User: What is the target, and where is the site?

Reply: It is Tim8 B, a subunit of the mitochondrial inner membrane import translocase. The site is helical, mixing hydrophobic and polar side chains.

User: The target sequence is: MAELGEADEAELQRLVAAEQQKAQFTAQVHHFMELCWDKCVEKPGNRLDSRTENCLSSCVDRFIDTTLAITSRFAQIVQKGGQ

The starting nanobody is: QVQLQESGGGLVQPGGSLTLSCAASGYTSNIIAMGWFRQAPGKENEGVAAIGFLGGDLTYADSVKGRFTISRDNAKDTVYLRMNSLKPEDTAIYYCASVTLDPEYFPGDYYWGQGTQVTVSS

In silico complex, binder last:
């Protein structure tokens, strides 16, 4: 097993950070799916039909869009520096 | 409900460094962004830095860009503000803020901490 140098450690840390960001994004989408499941799935069953699948997809997309809009507004407030 | 607790403030000489922490508790799964604001004596509240949770985007006020770094703990409930090259003008009460997406109501709500004092003085 090769020993890591300082440059290799820095690159590994950047790769780990990128994987952690992906995991955080995935966890957020999973949370949205849980919320949407309660809205779209009225009766537990063995199959999801296309209506329910479209409901879930649309619901998650709306949560993502709303999150990005609210986050963008928050960033604008910070960027103005209070003026 | 979200509760925010800041820590890490104190007295530091010009050119020094401090790191502030903000720990979130309560219903934190709905937090979608966190950030820092500050209020100096006799001045209005101003933004300092923000981090978006979905995309990881970072935002800084021009007055702190290059000197301050906002980051998020991988455990997702704590945000940090690392402040380098501090100046007397950075003296203020620093407040942590969070923005939530309420699963039952759009839009989300804003929550604020009680603040932590940072004093930059000789």
């Amino acid at each position: 097993m090769a020993e890591l140098g300082e440059a290799d450690e820095a690159e590994l840390q950047r790769l780990v950070a990128a994987e952690q960001q992906k995991a955080q994004f995935t966890a957020q989408v999973h949370h949205f799916m849980e919320l949407c499941w309660d809205k779209c799935v009225e009766k537990p069953g063995n199959r999801l039909d296309s209506r329910t699948e479209n409901c879930l997809s649309s619901c998650v997309d709306r949560f993502i869009d709303t999150t990005l809009a609210i986050t963008s507004r928050f960033a604008q407030i910070v960027q103005k520096g209070g003026q | 409900q979200v509760q925010l607790q800041e820590s890490g403030g104190g007295l530091v000489q010009p050119g020094g460094s401090l790191t502030l922490s903000c720990a979130a508790s309560g219903y934190t799964s709905n937090i979608i962004a966190m950030g820092w604001f500050r209020q100096a004596p006799g001045k209005e509240n101003e933004g300092v830095a923000a981090i978006g949770f979905l995309g990881g985007d970072l935002t800084y006020a021009d007055s702190v860009k290059g000197r301050f770094t906002i980051s998020r703990d991988n455990a997702k409930d704590t945000v940090y503000l690392r402040m380098n090259s501090l100046k007397p003008e950075d003296t203020a009460i620093y407040y942590c803020a969070s923005v939530t997406l309420d699963p039952e109501y759009f839009p989300g709500d804003y929550y604020w901490g009680q603040g932590t004092q940072v004093t930059v003085s000789s």

How should I read the trials?

Reply: Every structure and binding effect is computed, not measured. Numbering is sequential along each chain, not an antibody scheme. Replaced residues are the nanobody's, and the residues they contact are the target's.

User: The first trial changes isoleucine 32 to valine and threonine 100 to aspartate. Ile32 in CDR1 contacts Thr67 and Ile70; Thr100 in CDR3 has no steady partner. How is the bound state affected?

Reply: It is predicted to be essentially unaltered. Val32 keeps Thr67, Asp100 grazes Ile70, and the nanobody's Val99 picks up Ile70, perhaps compensating. The start remains the running best.

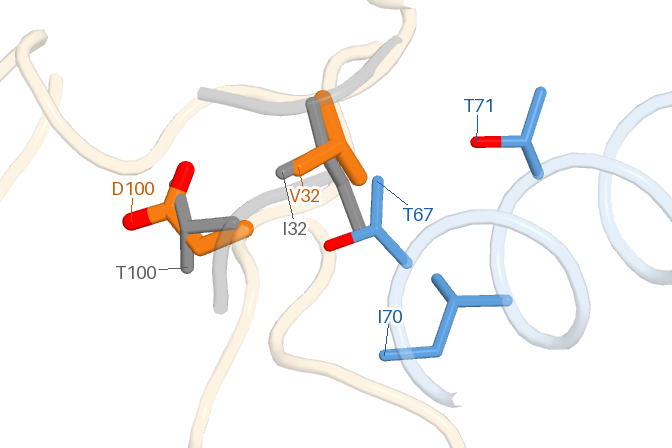
Isoleucine 32 to valine and threonine 100 to aspartate near Thr67 and Ile70, with old side chains gray, new ones orange and target residues blue. The close-ups each come from a single predicted structure, whose polar contacts are dashed; the description keeps to bonds found in a majority of the models.

User: What would you expect from isoleucine 32 to valine with serine 29 to arginine? Ser29 in CDR1 brushes Gln28 and His31.

Reply: Probably stronger binding, so both carry forward. Val32 retains Thr67 and Ile70. Arg29 hydrogen-bonds to His31 and forms a salt bridge with Glu34. Its longer reach may help, though it isn't tested alone.

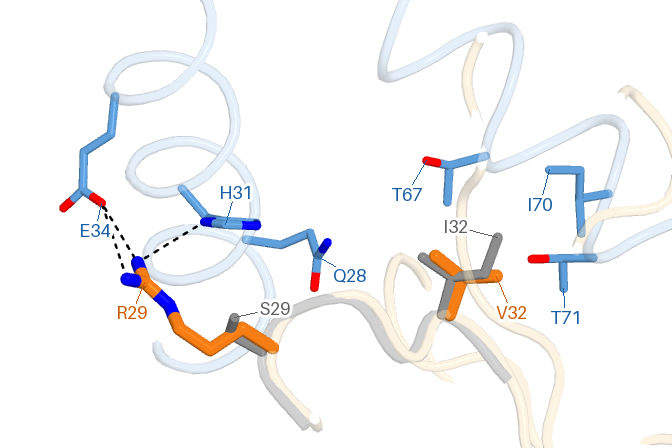
Isoleucine 32 to valine and serine 29 to arginine, with His31, Glu34, Thr67 and Ile70.

User: Do glycine 56 to leucine and aspartate 102 to glutamate beat the running best? Gly56 in CDR2 grazes Gln21; Asp102 in CDR3 lacks steady contacts.

Reply: No, predicted binding is weaker, so both are dropped. Leu56 rests against Gln21 and Glu102 still has no partner, which doesn't explain the loss.

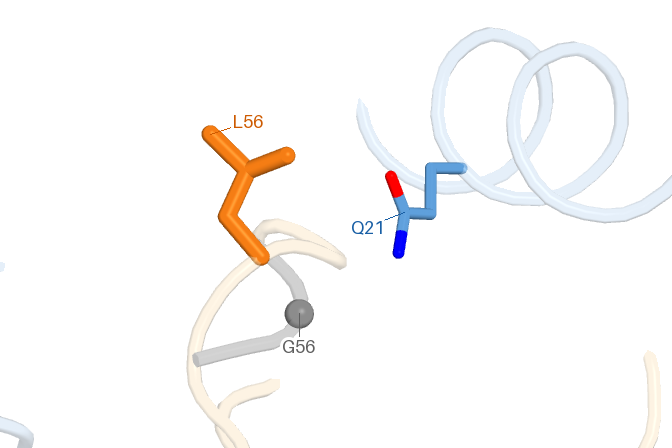
Glycine 56 to leucine beside Gln21.

User: How do arginine 29 to serine and phenylalanine 106 to tryptophan affect the complex? Arg29 holds His31 and Glu34; Phe106 in CDR3 contacts Ala69.

Reply: The modelled complex is destabilised, and neither stays. Ser29 gives up both partners, while Trp106 lies against Thr66 and Ile70. The lost His31 contact or the larger ring could be responsible.

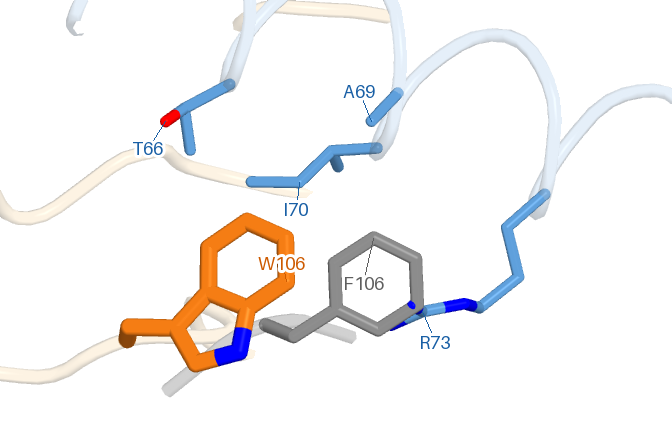
Phenylalanine 106 to tryptophan near Thr66, Ala69 and Ile70, with the old binder overlaid on the new pose.

User: What should phenylalanine 106 to leucine and proline 107 to glutamate do? Phe106 sits against Ala69, and Pro107 skims Ile70.

Reply: They probably strengthen binding, and both join the running best. Leu106 meets Arg62 and Phe63; Glu107 still only skims Ile70. Leucine may fit better, or removing proline may free the loop.

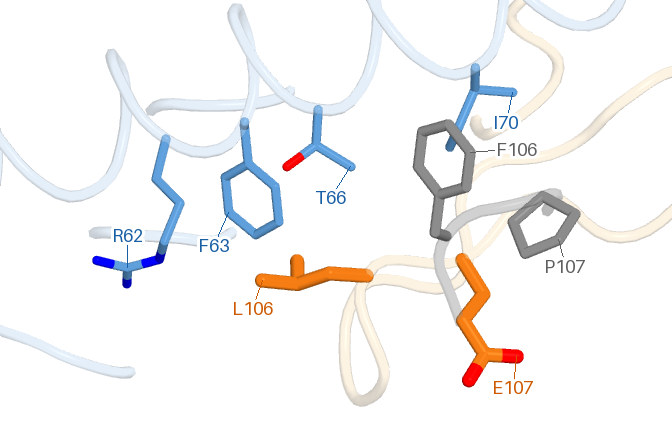
Phenylalanine 106 to leucine and proline 107 to glutamate near Arg62, Phe63 and Ile70, with the old binder overlaid on the new pose.

User: Is a variant with asparagine 30 to tyrosine and valine 32 to tyrosine stronger? Asn30 hydrogen-bonds to His31, and Val32 touches Thr67.

Reply: No, it is predicted to be much weaker and is discarded. Tyr30 keeps the His31 bond and Tyr32 adds Gln28 and Phe32, but the nanobody's Arg29 loses Glu34 and its Leu54 loses Leu68. Two large rings may displace their neighbours.

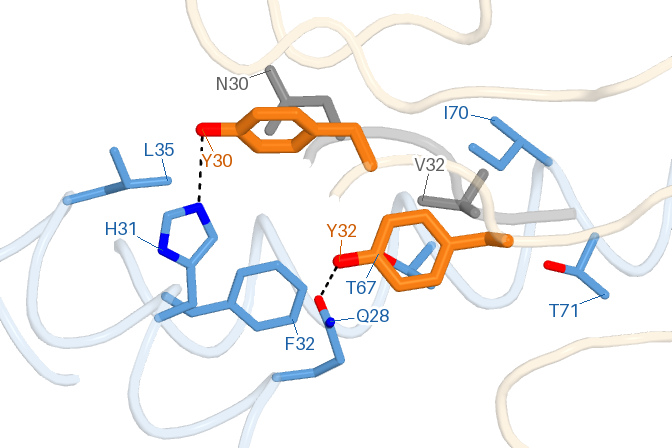
Asparagine 30 to tyrosine and valine 32 to tyrosine, with Gln28, His31, Phe32 and Thr67.

User: What happens to the bound state with leucine 54 to glycine and leucine 106 to serine? Leu54 in CDR2 contacts Phe25, Gln28, Thr67 and Leu68, and its backbone bonds to Gln21. Leu106 contacts Arg62 and Phe63.

Reply: It is greatly destabilised in the prediction, so both leucines stay. Gly54 and Ser106 make only glancing contacts, probably leaving hydrophobic surface uncovered. Their shares of the loss can't be separated.

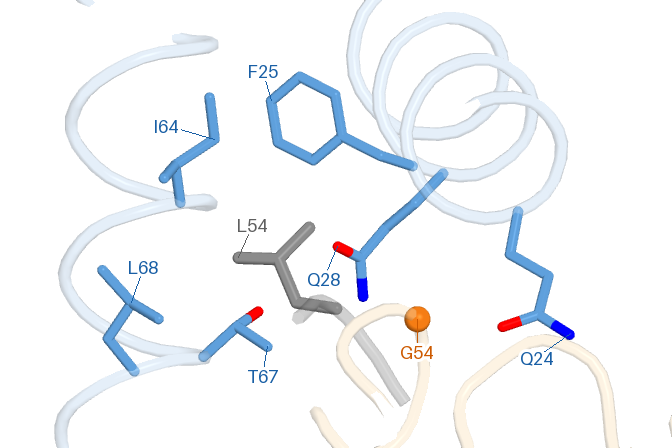
Leucine 54 to glycine, with Phe25, Gln28, Thr67 and Leu68.

User: What do you expect from glycine 35 to isoleucine? Gly35, ending CDR1, just reaches Phe74.

Reply: Probably far weaker binding, so glycine stays. Ile35 contacts Phe74 and Val78, but the nanobody's Phe37 loses both and its Ala50 loses Val78. Glycine apparently leaves room for the target helix.

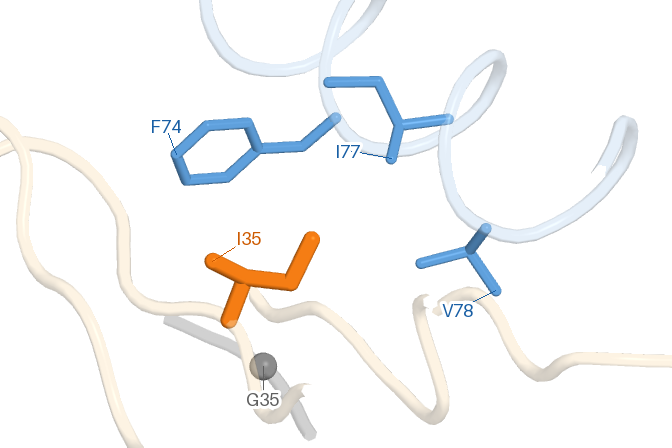
Glycine 35 to isoleucine, with Phe74, Ile77 and Val78.

User: Does glycine 108 to aspartate improve on the running best? Gly108 in CDR3 brushes Ile70.

Reply: No, predicted binding is equivalent, and it isn't kept. Asp108 contacts Ile70 and forms a salt bridge with Arg73, which may only repay the cost of shedding water.

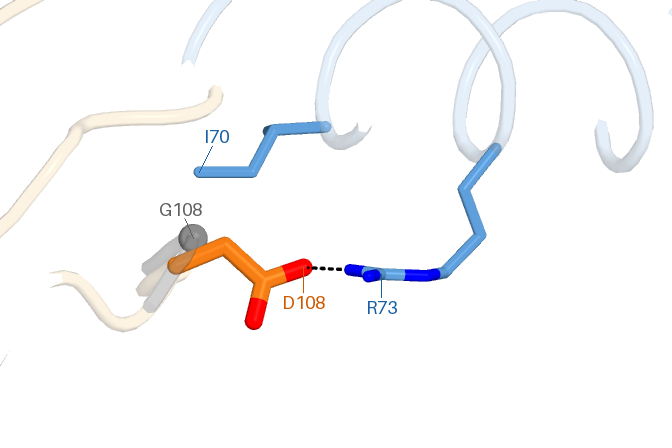
Glycine 108 to aspartate, with Ile70 and Arg73.

User: How does valine 99 to arginine affect the complex? Val99 in CDR3 nestles against Ile70 and Phe74.

Reply: The modelled complex is destabilised, so valine stays. Arg99 keeps both contacts, but the nanobody's Leu101 loses Thr66. A long, charged side chain probably suits this hydrophobic patch poorly.

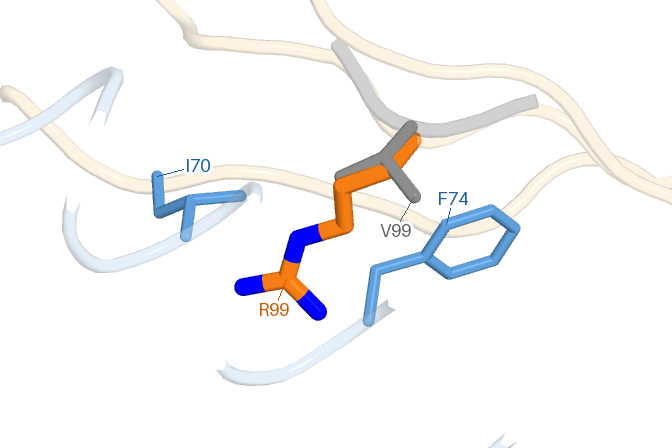
Valine 99 to arginine, with Ile70 and Phe74.

User: What should threonine 59 to asparagine and glycine 108 to phenylalanine do? Thr59 in CDR2 contacts Ala75 and Gln79; Gly108 brushes Ile70.

Reply: They probably weaken binding greatly, and both are dropped. The predicted pose is too uncertain to show contacts or a cause.

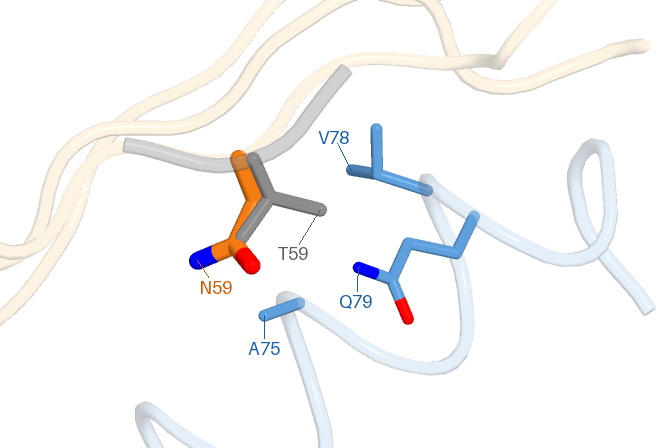
Threonine 59 to asparagine, with Ala75, Val78 and Gln79.

User: Is the glycine 55 to leucine variant stronger? The backbone of Gly55 in CDR2 hydrogen-bonds to Gln21.

Reply: Yes, it is predicted to be stronger and becomes the running best. Leu55 trades that bond for contact with Phe25 and Leu68, while the nanobody's Val32 and Ala33 gain Thr71. Covering more hydrophobic surface likely explains the gain.

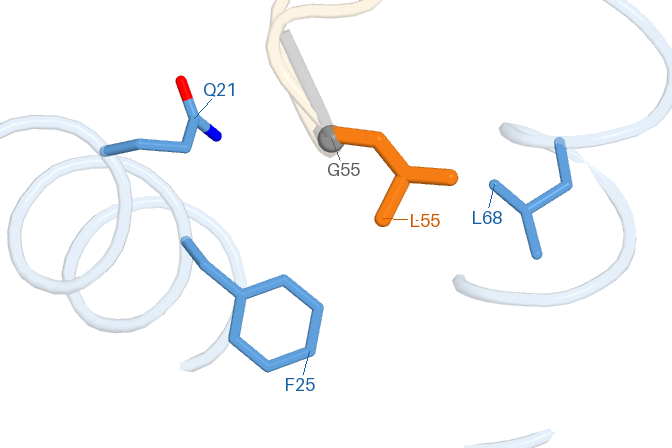
Glycine 55 to leucine, with Gln21, Phe25 and Leu68.

User: How does glycine 108 to alanine affect the bound state? Gly108 still grazes Ile70.

Reply: The prediction is about unchanged, so glycine stays. Ala108 rests on Ile70, but as with aspartate, closer contact here seems to add little.

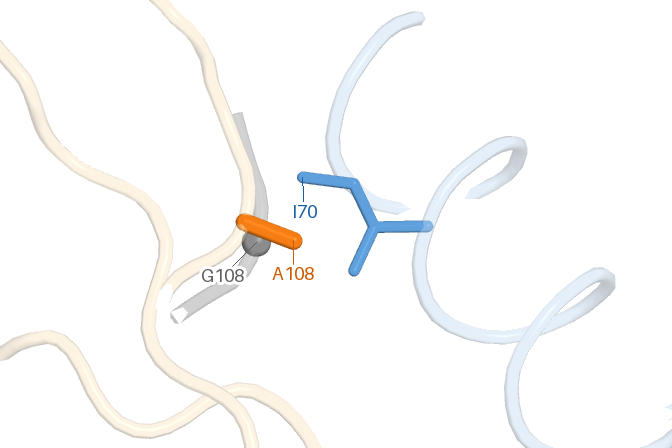
Glycine 108 to alanine beside Ile70.

User: What do you expect from arginine 29 to glutamate and tyrosine 105 to threonine? Arg29 engages His31 and Glu34; Tyr105 in CDR3 has no steady partner.

Reply: Probably no real change in binding, and neither is kept. Thr105 remains unengaged. Glu29 loses the salt bridge but lies against His31, with a backbone hydrogen bond. Reaching His31 may therefore matter more than charge.

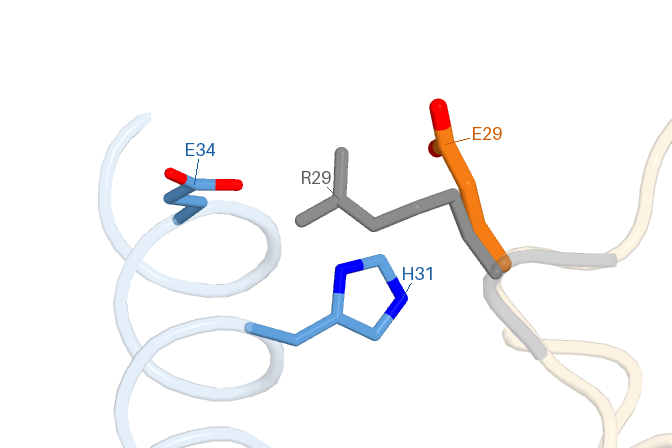
Arginine 29 to glutamate, with His31 and Glu34.

User: Does alanine 97 to isoleucine give a stronger binder? Ala97 in CDR3 touches Phe74.

Reply: No, predicted binding is similar, so alanine stays. Ile97 also touches Phe74, while the nanobody's Val99 loses Ile70. The extra bulk seems tolerated but finds no new partner.

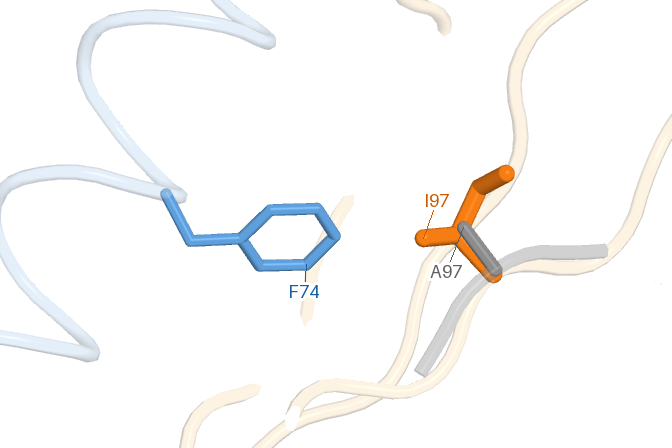
Alanine 97 to isoleucine beside Phe74.

User: How do glycine 56 to glutamine and leucine 101 to arginine affect the complex? Gly56 skims Gln21; Leu101 in CDR3 contacts Phe32, Phe63 and Thr66.

Reply: The modelled complex is destabilised, so neither stays. Gln56 hydrogen-bonds to Gln24, while Arg101 keeps Phe63 and gains Ile70 but loses Phe32 and Thr66. Charge in this hydrophobic patch may hurt, though both variants replacing Gly56 fare worse.

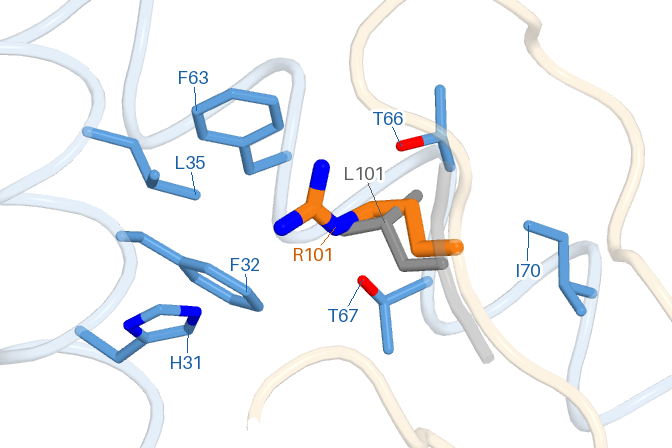
Leucine 101 to arginine, with Phe32, Phe63, Thr66 and Ile70.

User: Which design is best overall?

Reply: The one carrying Arg29, Val32, Leu55, Leu106 and Glu107. It has a confidently modelled interface and is predicted to bind far better than the start.

Its sequence is: QVQLQESGGGLVQPGGSLTLSCAASGYTRNIVAMGWFRQAPGKENEGVAAIGFLLGDLTYADSVKGRFTISRDNAKDTVYLRMNSLKPEDTAIYYCASVTLDPEYLEGDYYWGQGTQVTVSS

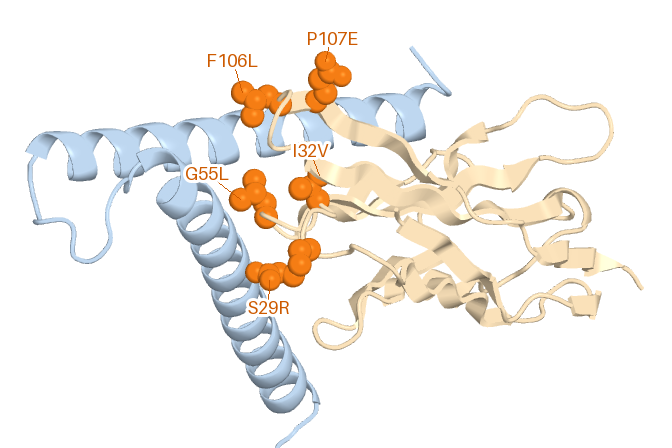
The final complex, with the target pale blue, the binder pale orange and side chains that differ from the start as orange spheres.

User: What does this target want from a binder?

Reply: The predictions favor fitted hydrophobic contacts. Nanobody leucines 54 and 55 cover the target's Phe25 and Leu68, and leucines 101 and 106 meet its Phe63. The nanobody's Ala33, Phe37, Ala50, Ala97, Val99 and Tyr110 surround the target's Phe74. Position 29 appears to suit a long side chain, of either charge, that reaches the target's His31.

They favor keeping glycine at nanobody position 35 and avoiding arginine at 99. Paired replacements argue more tentatively against tyrosines at 30 and 32, arginine at 101, shrinking 54 and 106, or replacing Gly56. Added contacts bring no predicted gain when they displace existing ones.